Side-chain swaps in a minibinder against a pentatricopeptide repeat protein

The starting design is a helical minibinder of 71 residues that rests mainly its third and fourth helices against the target, a pentatricopeptide repeat-containing protein from flowering plants (Mesangiospermae). All structures here are computed, so every effect on binding is a prediction, not a measurement.

Target sequence: MFYSSLIDGLGKAGRVDEAEKLFDEMVDKGCTRDSYCYNALIDTFAKCGKMDEALMLFKRMEEEGCDQTVYTYTILISGLFKEHRNEEALKFWEMMIDKGITPTPASFRALSTGLCLSGKVARACNSGGGI

Starting design: SLSPAERALIEAKRKALIKAVRSNPNKRESAEMMLDFLSERYPPEIIEKARKIAKQITPEQSVVFLMSMVQ

On the binder's helix 4, Phe65 and Met69 cover a largely hydrophobic patch formed by target Phe108, Leu111, Ser112, Leu115 and Cys116. On helix 3, Ile53 meets target Trp93 and Leu111, while Lys49, Lys52 and Gln56 face an acidic stretch that includes target Glu87 and Glu94. Each candidate carries one swap and is compared with its parent, the best design up to that point.

What does Q61M do on helix 4? The candidate is predicted to bind more weakly, and the swap is dropped. In the parent, Gln61 lies against target Phe108. Methionine might seem a natural partner for that ring, but the candidate has no reliably modelled position on the target, so its contacts cannot explain the loss.

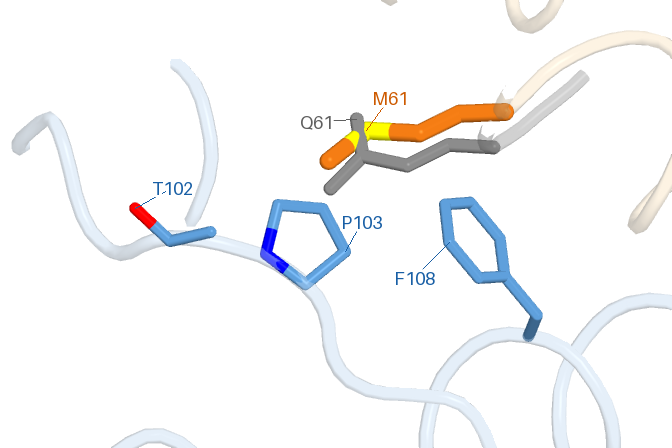
Q61M near target Thr102, Pro103 and Phe108, with the old side chain gray, the new one orange and target residues blue. Here and below, any dashes link polar atoms that lie close in one sampled model; only those that persist from model to model count as bonds in the text.

How does I46A, on helix 3, compare? Predicted binding is weaker, so the parent stays. Ile46 fits against target Ser118 and Gly119, small residues that let a larger side chain approach the helix. Alanine is probably too short to fill that space, though the candidate's placement is uncertain.

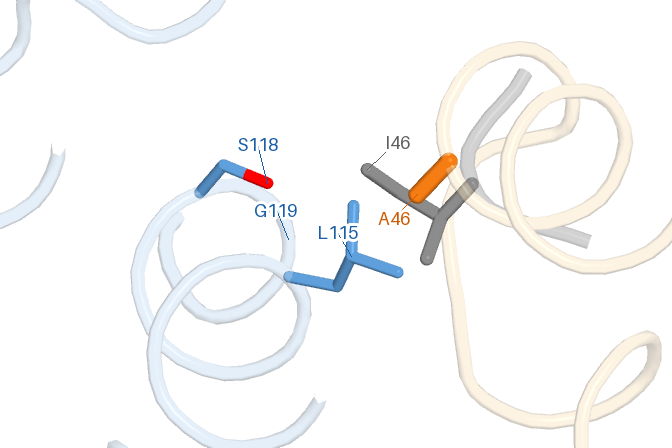
I46A beside target Leu115, Ser118 and Gly119.

What happens when K49R exchanges one positive side chain for another? This candidate is expected to bind more weakly and is set aside. From helix 3, Lys49 forms a salt bridge with target Glu87 and leans on Leu90 and Leu115. Arginine's broad, flat tip may fit less well beside those leucines, but there is no trustworthy model of the complex to confirm it.

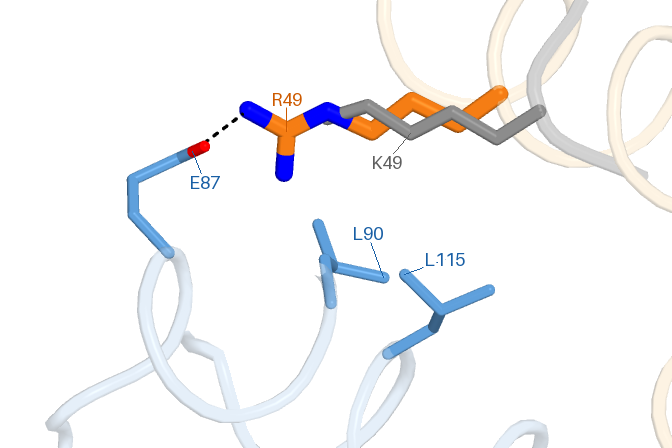
K49R with target Glu87, Leu90 and Leu115.

What is the effect of adding a hydroxyl with F65Y? It weakens predicted binding, and Phe65 is retained. This helix 4 ring sits among target Phe108, Leu111, Ser112 and Leu115. Burying a hydroxyl in such nonpolar surroundings is costly unless it finds a hydrogen-bond partner. That is a plausible cause, although the candidate's own contacts are unresolved.

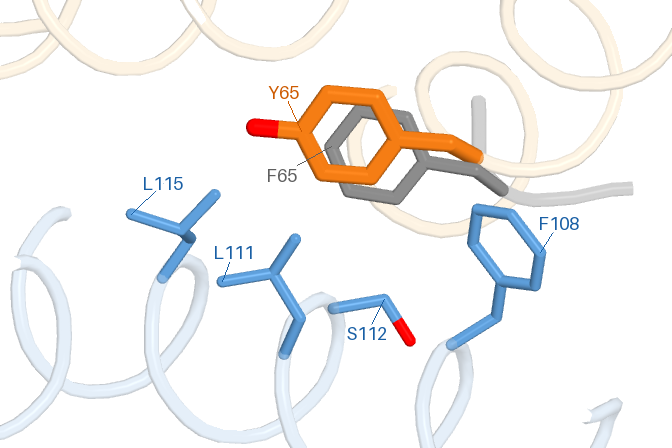
F65Y among target Phe108, Leu111, Ser112 and Leu115.

How does the design respond to S68F on helix 4? It is predicted to bind far more tightly, and this candidate becomes the parent. Ser68 only grazes target Arg109 and Ser112, whereas Phe68 lies against Phe108 and Arg109. An aromatic ring offers a broad surface to both another ring and the long arginine side chain.

Other contacts appear too: binder Val64 reaches target Phe108, binder Ile46 reaches target Leu115, and the backbone of binder Phe65 hydrogen-bonds to target Ser112. The large gain probably comes from filling an underused part of the interface and seating the neighbouring residues more snugly.

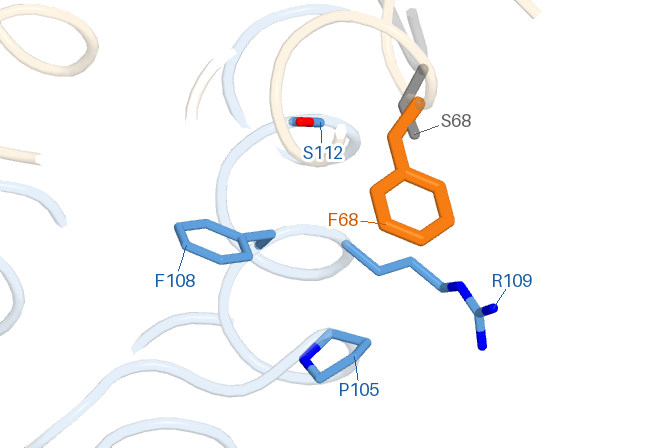
S68F with target Pro105, Phe108, Arg109 and Ser112.

With Phe68 carried forward, what does Q56M bring to helix 3? The candidate is predicted to bind far more weakly and is discarded. Gln56 hydrogen-bonds to target Trp93 and Glu94. Methionine touches both, and Ile97 as well, but makes neither bond. Nonpolar contact apparently cannot make up for leaving these polar groups without their partner.

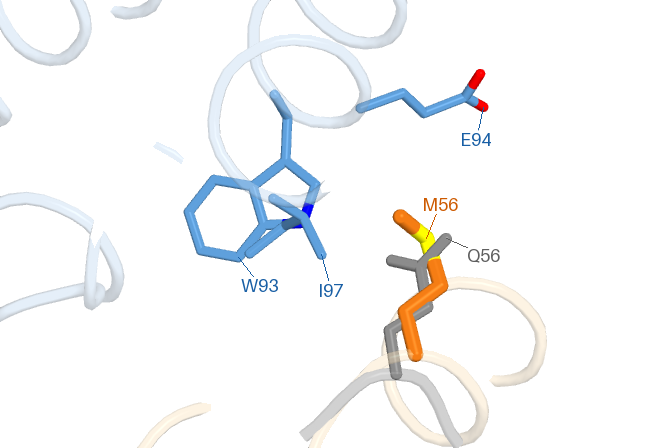
Q56M next to target Trp93, Glu94 and Ile97.

Where does Q61I stand against the parent? Its predicted binding is much weaker, so Gln61 remains. The glutamine touches target Phe108, while the isoleucine candidate cannot be placed with any certainty. Since methionine also loses ground here, the polar amide may matter near the start of helix 4, but the contacts do not show why.

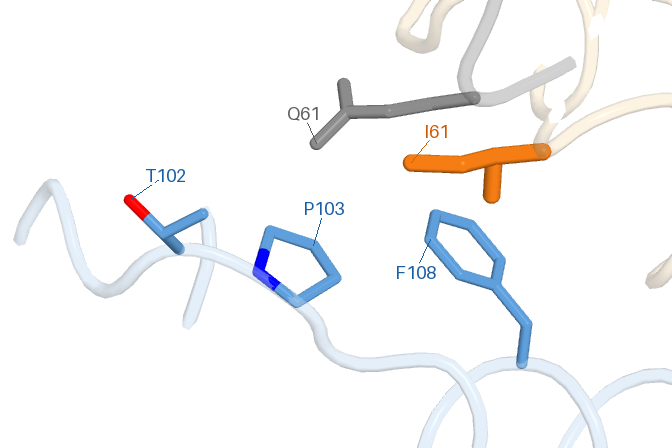
Q61I near target Thr102, Pro103 and Phe108.

What follows when F65L trades a ring for a branched chain? A large drop in predicted binding follows, and the parent is kept. Leu65 still touches target Phe108, Leu111 and Ser112, but lacks the contact with Leu115 and the backbone hydrogen bond to Ser112. On helix 3, Lys49 also loses target Leu115, and Gln56 loses its hydrogen bond to target Glu94. Being hydrophobic seems insufficient here: the ring's reach and flat shape may help position both helices.

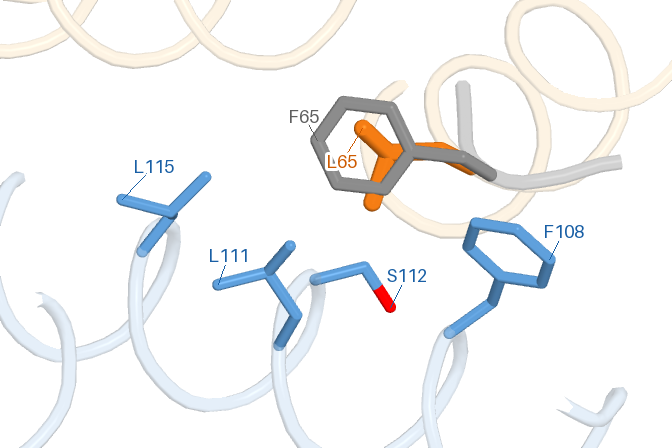
F65L among target Phe108, Leu111, Ser112 and Leu115.

How does introducing a charge with Q56R turn out? The candidate is predicted to bind more tightly and takes over as the parent. In place of glutamine's hydrogen bonds to target Trp93 and Glu94, Arg56 forms salt bridges with Glu94 and Asp98 and runs alongside Ile97. Binder Lys52 gives up its own salt bridge to target Glu94, and binder Ile46 slips off target Leu115, yet the balance is favorable. Taken with the methionine result, this suggests that the acidic patch needs a hydrogen-bond donor and prefers a long, positively charged one.

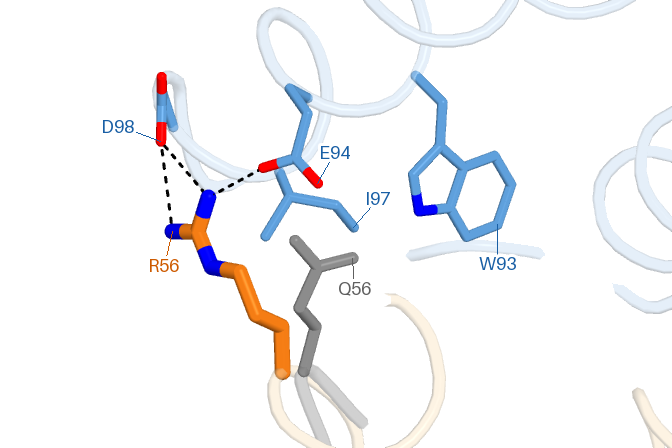
Q56R with target Trp93, Glu94, Ile97 and Asp98.

In a parent carrying Phe68 and Arg56, what does R41A do on helix 2? Predicted binding is about the same, and the swap is not adopted. Arg41 only brushes target Arg123 in this parent, while Ala41 hydrogen-bonds to it through the binder's backbone. That bond needs no particular side chain and brings no evident net gain.

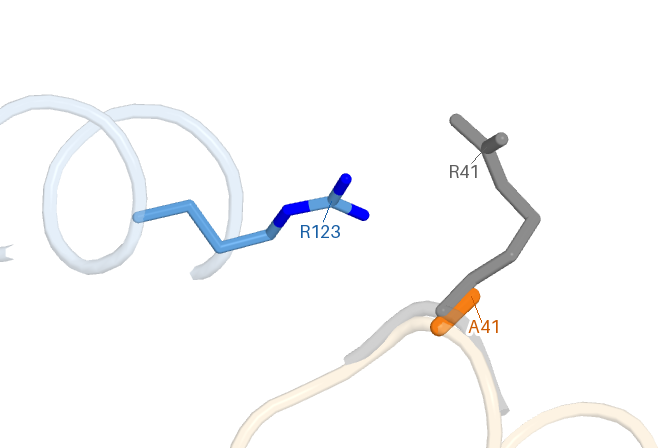
R41A beside target Arg123.

What about A54T on helix 3? The candidate is expected to bind about as tightly as the parent, which stays. Neither alanine nor threonine keeps up a contact with the target from this position, which probably explains why a little extra bulk and a hydroxyl are tolerated.

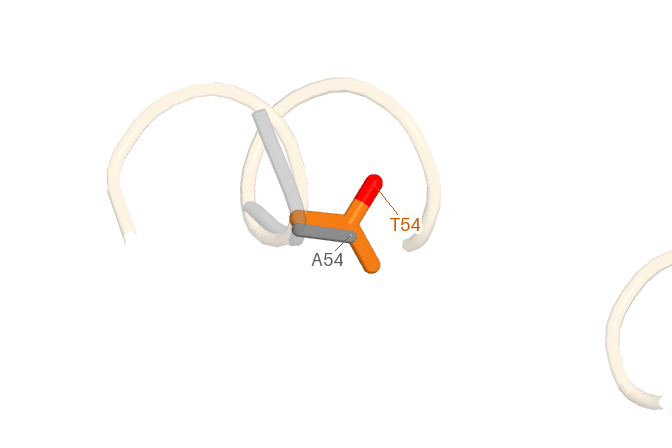
A54T, with no target residue close enough to be drawn.

How does F65S fare? It is predicted to bind far more weakly and goes no further. Serine is small and polar, so it presumably leaves bare much of the surface that Phe65 covers on target Phe108, Leu111, Ser112 and Leu115. The modelling gives no dependable arrangement for this candidate, but the outcome agrees with the tyrosine and leucine swaps in favoring a plain aromatic ring.

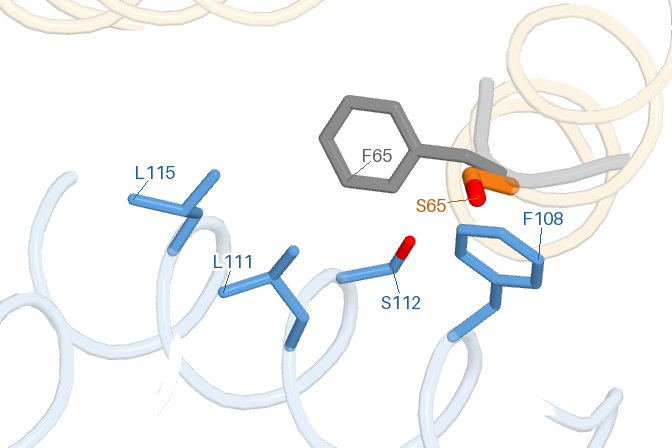
F65S laid onto the parent's pose, with target Phe108, Leu111, Ser112 and Leu115.

What changes with R41Q? Predicted binding is essentially unchanged, so Arg41 is kept. Glutamine replaces the glancing contact with target Arg123 by a backbone hydrogen bond, as alanine does. Removing a positive charge near another arginine might be expected to help, but the two side chains may interact too little for it to count.

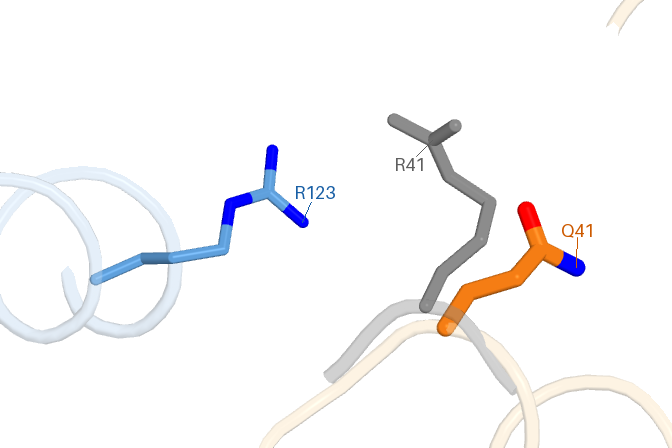
R41Q beside target Arg123.

What comes of I57V, in the loop between helices 3 and 4? The candidate is roughly level with the parent in predicted binding, and Ile57 stays. Both side chains rest on target Phe108. Valine is one carbon smaller but apparently preserves enough of that hydrophobic contact.

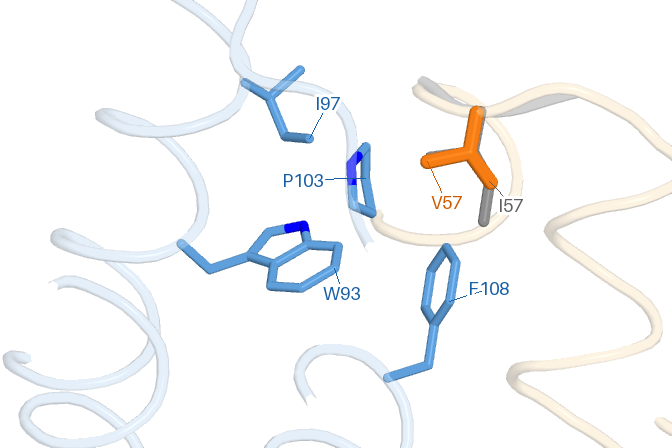
I57V with target Trp93, Ile97, Pro103 and Phe108.

How does R41N compare with the parent? It makes no appreciable difference to predicted binding and is not carried forward. Where Arg41 scarcely meets target Arg123, Asn41 makes the same backbone hydrogen bond as alanine and glutamine. Such similar results suggest that the side chain here contributes little.

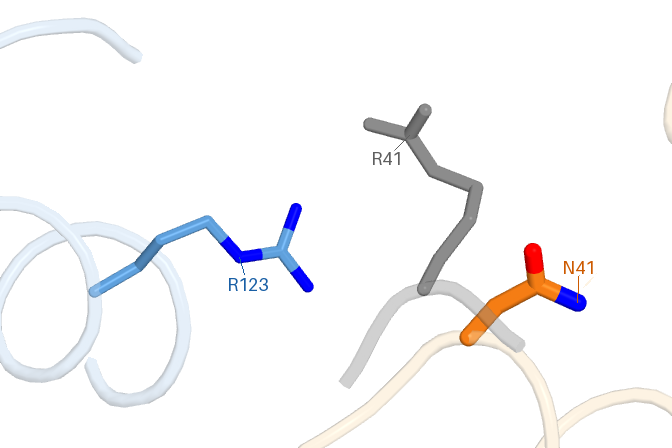
R41N beside target Arg123.

What results from placing an amide on helix 3 with I46N? The candidate is predicted to bind more weakly, so the parent stands. Asn46 gains a hydrogen bond to the backbone of target Leu115 but gives up isoleucine's fit against Ser118 and Gly119. Binder Phe65 also loses its backbone hydrogen bond to target Ser112. Together with I46A, this points to a need for nonpolar bulk at position 46.

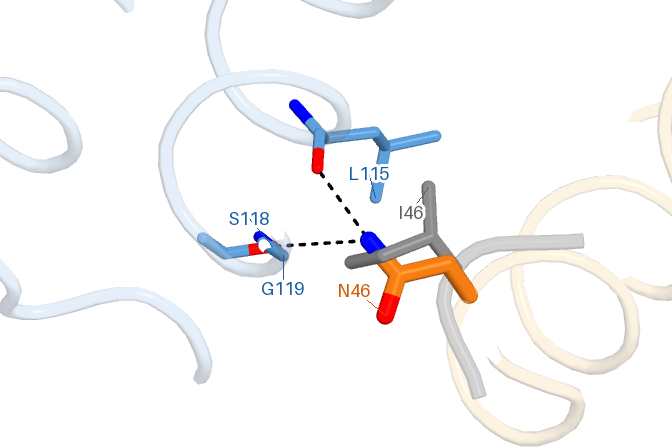
I46N beside target Leu115, Ser118 and Gly119.

The best design overall carries S68F and Q56R. It is predicted to bind far more tightly than the starting design, and its interface is modelled with confidence.

Final design: SLSPAERALIEAKRKALIKAVRSNPNKRESAEMMLDFLSERYPPEIIEKARKIAKRITPEQSVVFLMFMVQ

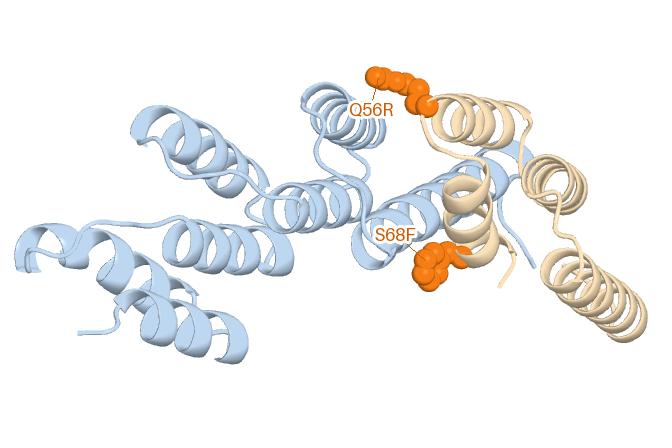
The whole final complex, with the target pale blue, the binder pale orange and the side chains changed by Q56R and S68F as orange spheres.

Against this target, the predictions favor a binder that covers the hydrophobic patch with large nonpolar side chains and meets the neighbouring acids with positive charges. On helix 4, that means Phe65 spanning target Phe108, Leu111, Ser112 and Leu115, and Phe68 against target Phe108 and Arg109. On helix 3, it means Lys49 at target Glu87, Arg56 at target Glu94 and Asp98, and a bulky nonpolar residue such as Ile46 over target Ser118 and Gly119. Binder Tyr42, Ile53 and Met69 add further contact, though no swap tests them.

The predictions argue against shrinking Phe65 or giving it a hydroxyl, making position 46 small or polar, and replacing Lys49 with arginine. They also discourage adding hydrophobicity indiscriminately, since binder positions 56 and 61 both do worse with the nonpolar residues tried. Positions 41 and 54 tolerate the swaps made there, and position 57 accepts either isoleucine or valine.